# Mutating a nanobody against tetratricopeptide repeat protein 28

The target is tetratricopeptide repeat protein 28 from the crustacean group Pleocyemata, and the sequence here may be just one domain of it.

Target sequence: MSSLRAISVAAVTPSRTGAADAVSYMQQDLAVAKSLGDIAGECRAHGNLGSAYFSKGNYKEALTSHRYQLVLAMKCKDTQAAASALTSLGKWTQ

Starting nanobody (VHH): QVKLEESGGGLVQAGGSLRLSCAASGRTLSNYLVGWFRQTPGKERELVAAIITSTGSTHYADSVKGRFTISRDNAKSTVYLQMNSLKPEDTAVYYCAAFVAETRRIYWGPGTQVTVSS

The predicted pose of the binder on its target:
């Protein structure tokens, strides 16, 4: 029986190389939103990318993503999304 | 470019009120996102309230809803934070920040201390 070594009980296909990471998945979401002209979806995708880049320690990319999120949130006049982007940027900029 | 200056901080007893002002000078810009942040000892900087100056639309952190009100006076290029029912937990340095769509930059004020005593 092939099982996960550390968790032993959950039946999971063993991970190999090439598994998609969160950034790759979210880049696909961004591409879909762009193809549909979905500005709100683009905004959300940039926010998700920023968080994912931050979790990986890619802070320059995270800042860039959250800046795009902020620009699109302002276009949509979405104050909650704008506040979320500003929160993320405020933690990283002085 | 854009310069921000906070005022109105100080010492107040719990249950009291303060009004913070964030005055912007430099370029006249039509569309700002202005946020008030606070930083308490030992904690990360947190967003307290934000306003889109062109629409007046606002956002508040859960910890201040119903007690704090953000507002703007576009003629004076000033954003206000009215802080009512203050608690010792509100003690912090308060910073205003403005996102200027034309430059795509965030500008920060130097901060103002708010101290709420029991």

The site spans two helices and the loop between them. Target L70, V71 and M74 lie on one helix and A82, A83, L86 and L89 on the other, forming a nonpolar surface bordered by R67, K77 and T79. Numbering is sequential along each chain, with no antibody scheme.

None of these binders has been made or tested, so every structure and binding effect is a prediction. Mutations are always in the nanobody, and each variant is built from and compared with the current lead, the best design so far.

## Across the binding face

How would you describe the impact of L33Y+H59K on binding?

Result: Strongly negative, most likely. In the starting design, L33 of CDR1 nestles among target L70, M74, A82 and L86, while H59 of CDR2 rests on target A83. The variant has no reliable modelled pose. A bulky tyrosine with a polar tip may suit that nonpolar patch poorly, but the lysine could also be responsible.

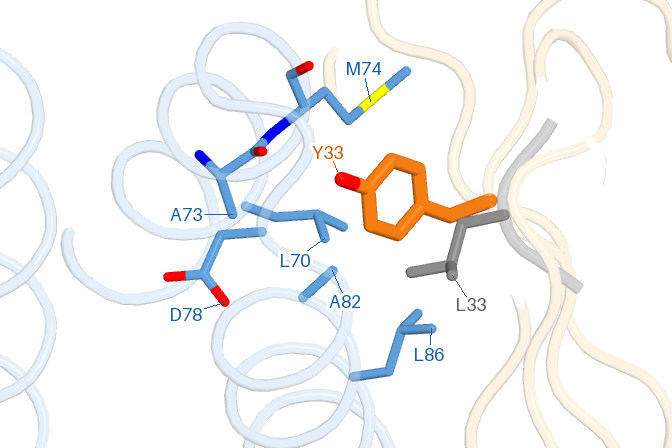
L33Y near target L70, M74, A82 and L86, with the old side chain gray, the new one orange and target residues blue. Throughout, dashed lines are the polar contacts of just the one model drawn; only those that persist from model to model count as bonds in the text.

Does L33V+F99V damage binding to the target?

Result: It does; predicted binding suffers badly. F99 of CDR3 lies against target L70, V71 and M74, sharing part of that surface with binder L33. Shrinking both plausibly hollows out the interface, though no dependable pose emerges to show it.

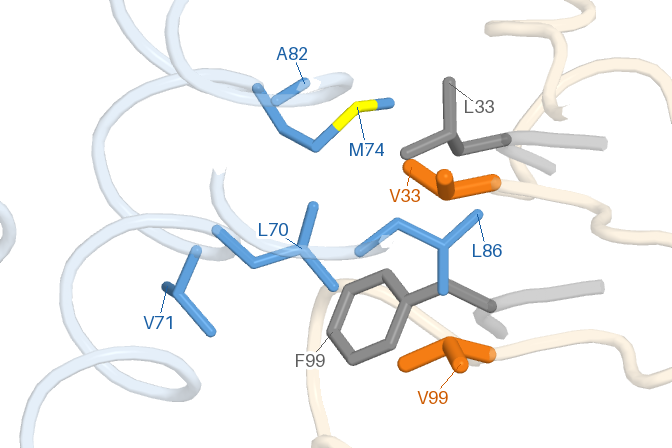
L33V+F99V with target L70, V71, M74, A82 and L86.

What is your verdict on I106A: a help, a hindrance, or neither?

Result: A predicted hindrance. I106 in CDR3 sits against target L86 and L89, whereas alanine only grazes L86. Its methyl group seems too short to cover these leucines.

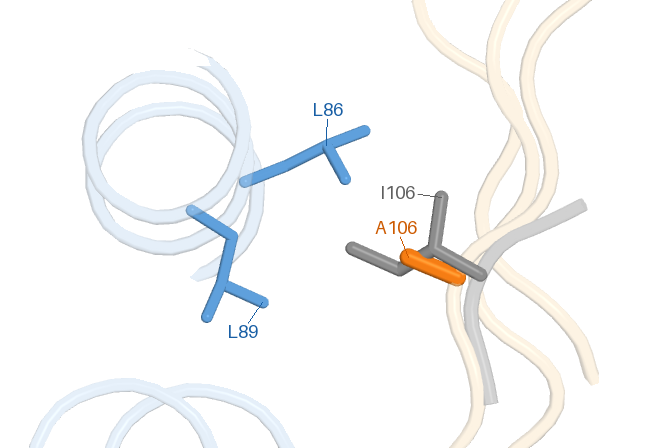
I106A beside target L86 and L89.

What impact does S57A have on binding?

Result: Negative, most likely. Serine and alanine at this CDR2 position both just brush target T79. Binder T58 gains a backbone hydrogen bond to T79, while binder I52 loses contact with target K77. These mixed changes do not clearly explain the decline.

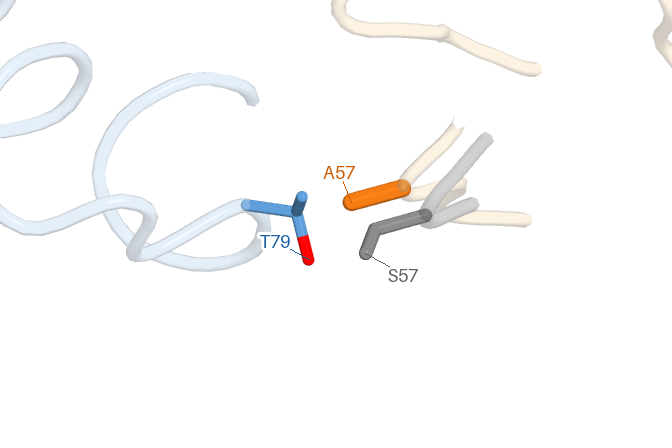
S57A beside target T79.

## The patch around target L70 and M74

Does F99I harm binding?

Result: It does; binding is predicted to fall sharply. The ring that spans target L70, V71 and M74 becomes a shorter, branched side chain, and the complex can no longer be modelled with confidence. Nonpolar character alone appears insufficient here.

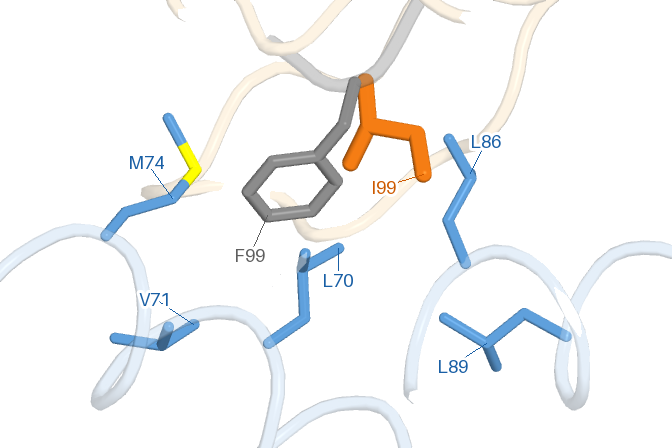
F99I with target L70, V71, M74, L86 and L89.

Is F99V on its own a help, a hindrance, or neither?

Result: A hindrance, by prediction. Valine keeps contact with target L70 but gives up V71 and M74, and binder R104 settling against target R67 does not make up for it. The drop is milder than with L33V+F99V, which suggests that L33V adds harm in that pair.

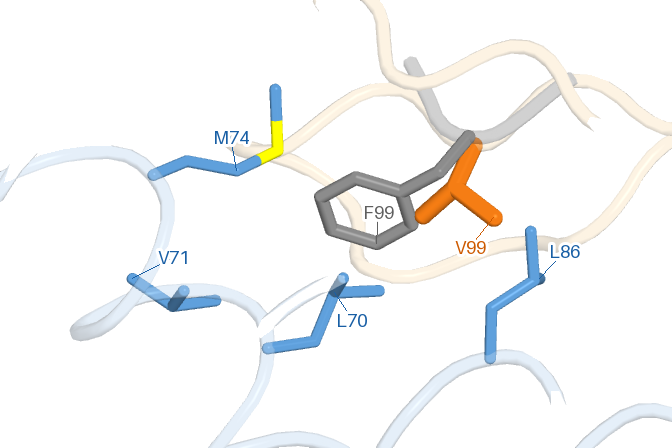
F99V with target L70, V71, M74 and L86.

How would you describe the effect of L33F?

Result: Probably negative for binding. Phenylalanine keeps leucine's contacts with target L70, M74, A82 and L86 and adds A83. Binder T58 gains a backbone hydrogen bond to target T79, but binder R104 leaves target V71. The larger ring may nudge the interface out of its best fit, so touching more residues need not help.

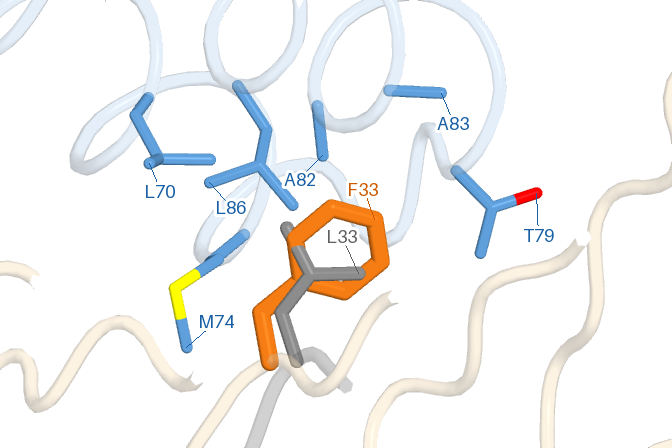
L33F among target L70, M74, T79, A82, A83 and L86.

Does F99A weaken binding?

Result: It does; modelled binding suffers. Alanine merely skims target L70 and L86, losing the ring's coverage of V71 and M74. Every smaller residue tried so far falls short of phenylalanine, although size cannot explain why isoleucine fares worse than valine or alanine.

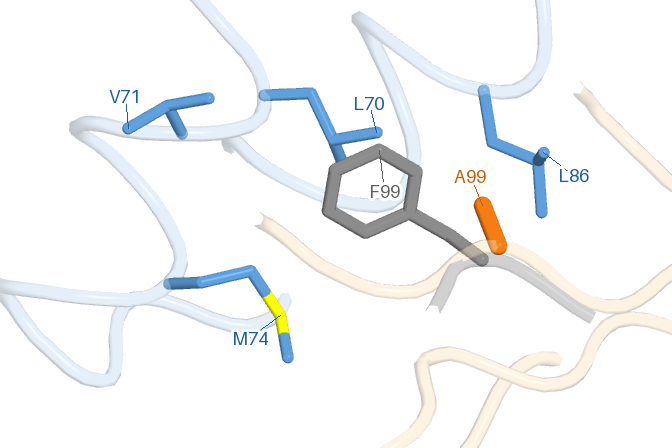
F99A with target L70, V71, M74 and L86.

## The helix bearing target A83 and L86

Could you give a verdict on T55H+H59F: help, hindrance, or neither?

Result: An expected hindrance. In CDR2, H55 leans on target K77 as threonine does, and F59 keeps target A83 while adding Q80. Elsewhere, binder R104 picks up target Y68 and binder I52 loses K77. The contacts offer no clear cause, and neither mutation can be singled out.

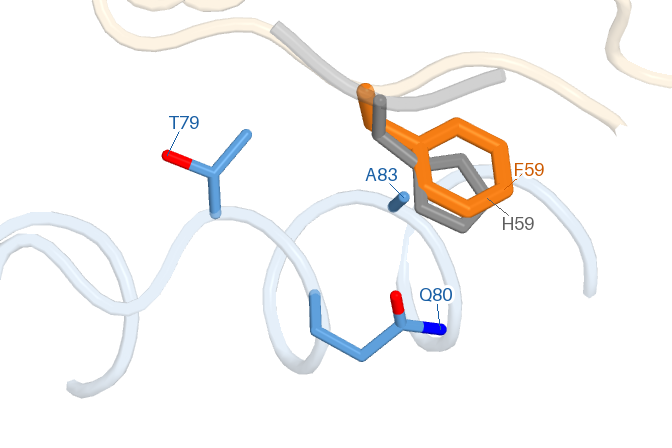
H59F beside target T79, Q80 and A83.

What is the impact of G35E+F99Y on binding?

Result: Very negative, most likely, with no trustworthy pose. G35 of CDR1 lies just within reach of target L86, so glutamate would bring bulk and charge to a nonpolar surface. Tyrosine adds a hydroxyl to the ring that covers target L70, V71 and M74. Either mutation, or both, could be at fault.

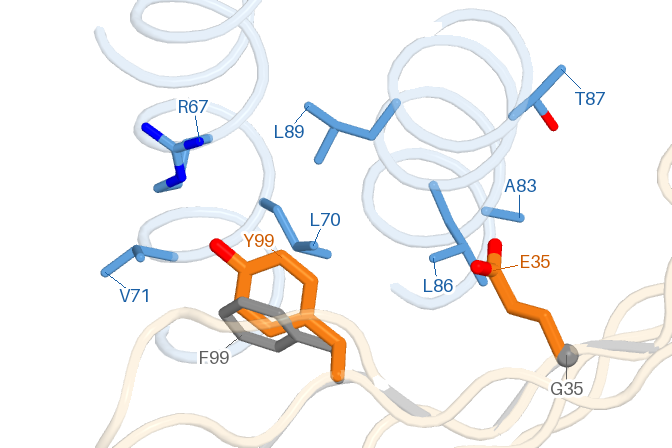
G35E+F99Y laid onto the current lead's pose, with target R67, L70, V71, A83, L86, T87 and L89.

Does G35D damage binding?

Result: It does; predicted binding suffers severely. Replacing the glycine next to target L86 is enough to leave the pose unresolved. Aspartate may be too large there, or too costly to strip of water. The glutamate in the previous variant may have the same problem.

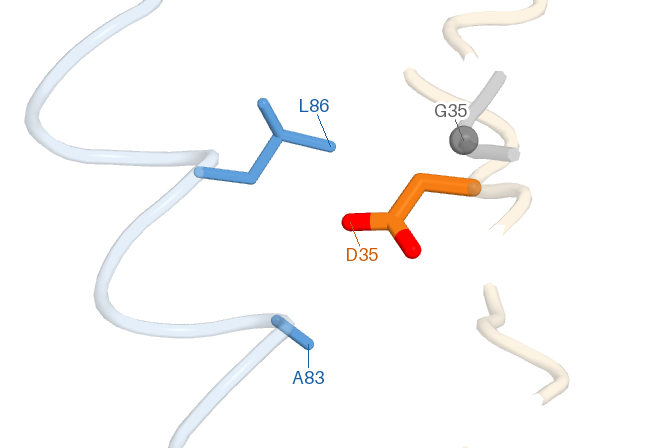
G35D near target A83 and L86.

## CDR1 and the nonpolar surface

Is L33D a help, a hindrance, or neither?

Result: A major hindrance, as predicted binding goes. No convincing pose is found. Aspartate is close to leucine in shape, but target L70, M74, A82 and L86 offer no partner for its charge, which probably makes burial unfavorable.

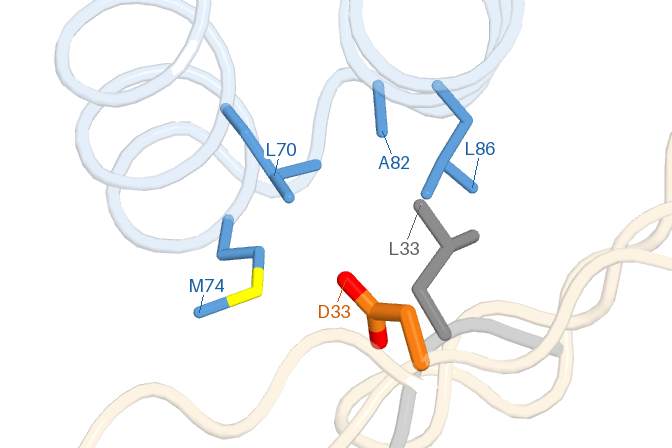
L33D with target L70, M74, A82 and L86.

How would you describe the impact of L33I?

Result: Positive for binding, most likely, and this variant becomes the current lead. Isoleucine touches the same target L70, M74, A82 and L86, but CDR3 rearranges its contacts. Binder F99 now reaches target R67 and L89, and binder R104 forms a backbone hydrogen bond to R67. Meanwhile, binder I106 loses target L86 and L89, and binder I52 loses target K77. Moving the branch point while keeping size and chemistry may seat the nanobody better overall.

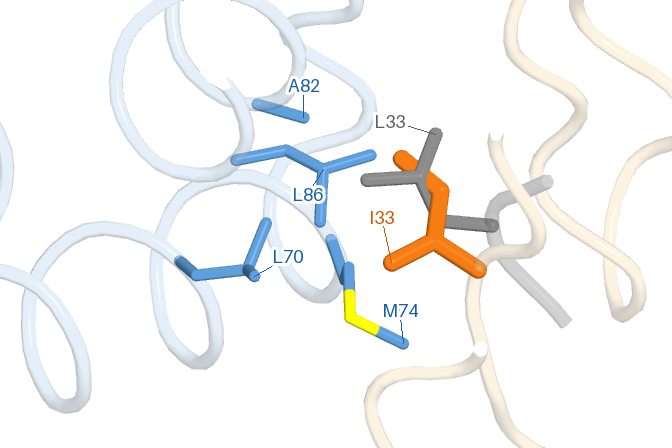
L33I among target L70, M74, A82 and L86.

Does Y32S damage binding?

Result: It doesn't; predicted binding improves, and Y32S joins L33I in the current lead. Tyrosine and serine alike only graze target M74. Binder L47 gains target L86, while binder I52 and I106 regain target K77 and L89, respectively. Among the losses, binder F37 leaves target T87 and binder F99 leaves L89. The benefit appears indirect, perhaps because removing a bulky ring lets CDR1 settle.

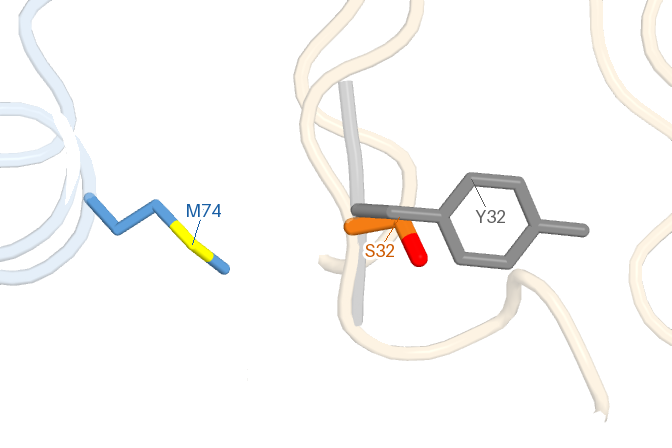
Y32S beside target M74.

What is your verdict on I33F: help, hindrance, or neither?

Result: A hindrance to predicted binding. The ring again adds target A83 to this position's contacts. Binder F37 gains target T87 and binder I106 gains target L86, but F37 loses target G90, binder L47 loses L86, and binder A101 loses target M74. Phenylalanine trails both leucine and isoleucine, suggesting that it is too bulky here.

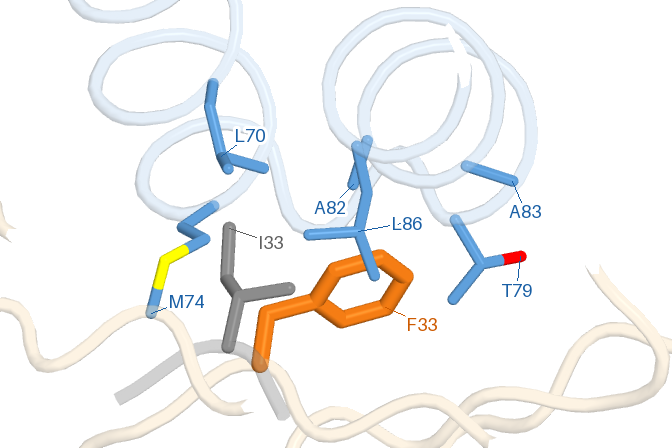
I33F among target L70, M74, T79, A82, A83 and L86.

What impact does N31H+I33K have on binding?

Result: Strongly negative, most likely, and the binder cannot be placed reliably. N31 has only a glancing contact with target M74, whereas I33 is surrounded by nonpolar target residues. Lysine's charge is the likelier culprit, in keeping with L33D, but N31H is not tested alone.

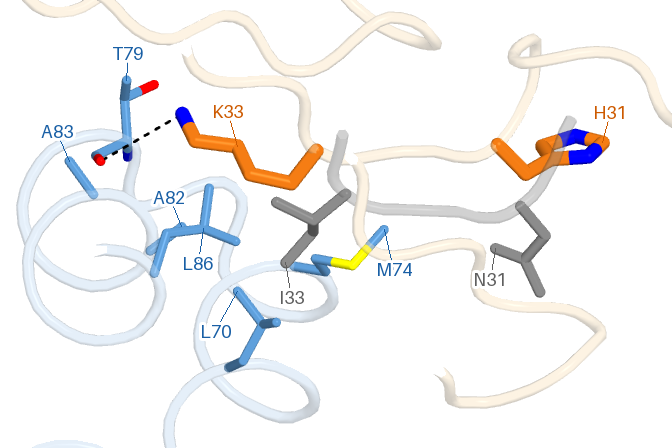
N31H+I33K with target L70, M74, T79, A82, A83 and L86.

## CDR3 and the helix bearing target R67

Does A101Y+R105D harm binding?

Result: It doesn't; binding is predicted to improve, and both mutations enter the current lead. A101 contacts target M74, and tyrosine extends that coverage to V71. Binder R105 holds a positive charge near target R67, and aspartate replaces this likely repulsion with a salt bridge. Both changes make chemical sense, but their contributions cannot be separated.

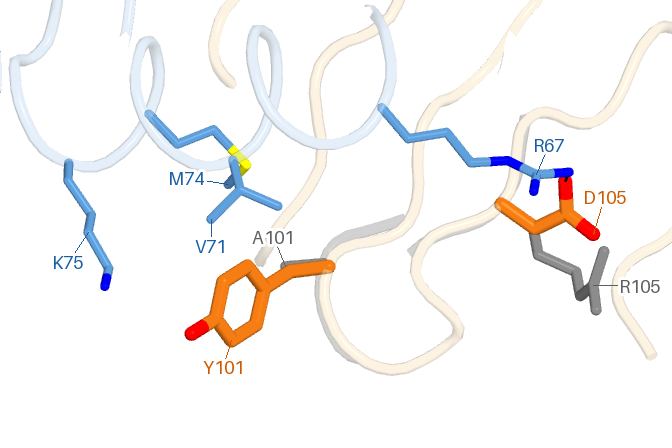
A101Y+R105D with target R67, V71, M74 and K75.

## What this target wants

The best design carries Y32S+L33I+A101Y+R105D. It has a confidently modelled interface and is predicted to bind far better than the starting nanobody.

Final sequence: QVKLEESGGGLVQAGGSLRLSCAASGRTLSNSIVGWFRQTPGKERELVAAIITSTGSTHYADSVKGRFTISRDNAKSTVYLQMNSLKPEDTAVYYCAAFVYETRDIYWGPGTQVTVSS

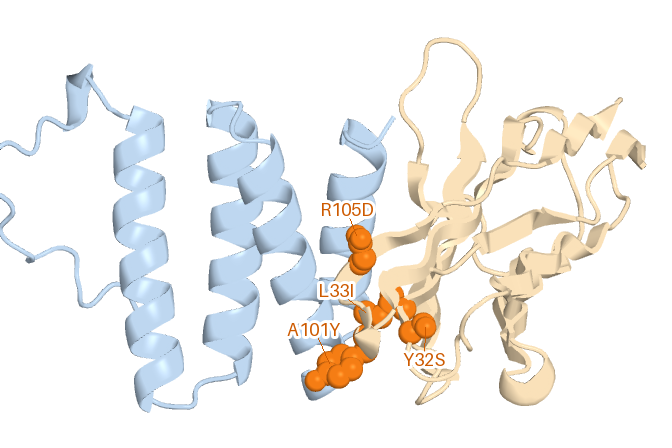
The final complex, with the target pale blue, the binder pale orange and the side chains that differ from the start as orange spheres.

The predictions favor a closely fitted nonpolar center. Binder position 33 does best with isoleucine against target L70, M74, A82 and L86, and position 99 with phenylalanine across target R67, L70, V71 and M74. Binder 106 prefers isoleucine to alanine near target L89, and glycine is the safe choice at binder 35.

Around that center, the models favor serine at binder 32 and 57, along with tyrosine at 101 over target V71 and M74 paired with aspartate at 105 facing target R67. The unchanged framework also takes part: binder F37, L47 and W108 cover the helix from target A83 to G90, while binder Q39 and R45 hydrogen-bond to target Q94 and T93, respectively.

The predictions argue against charge at binder 33 or 35, a ring at 33, and smaller side chains at 99 or 106. A positive charge facing target R67 is probably best avoided too. Extra contacts alone are a poor guide, because a larger side chain can gain a neighbor while others are lost across the interface.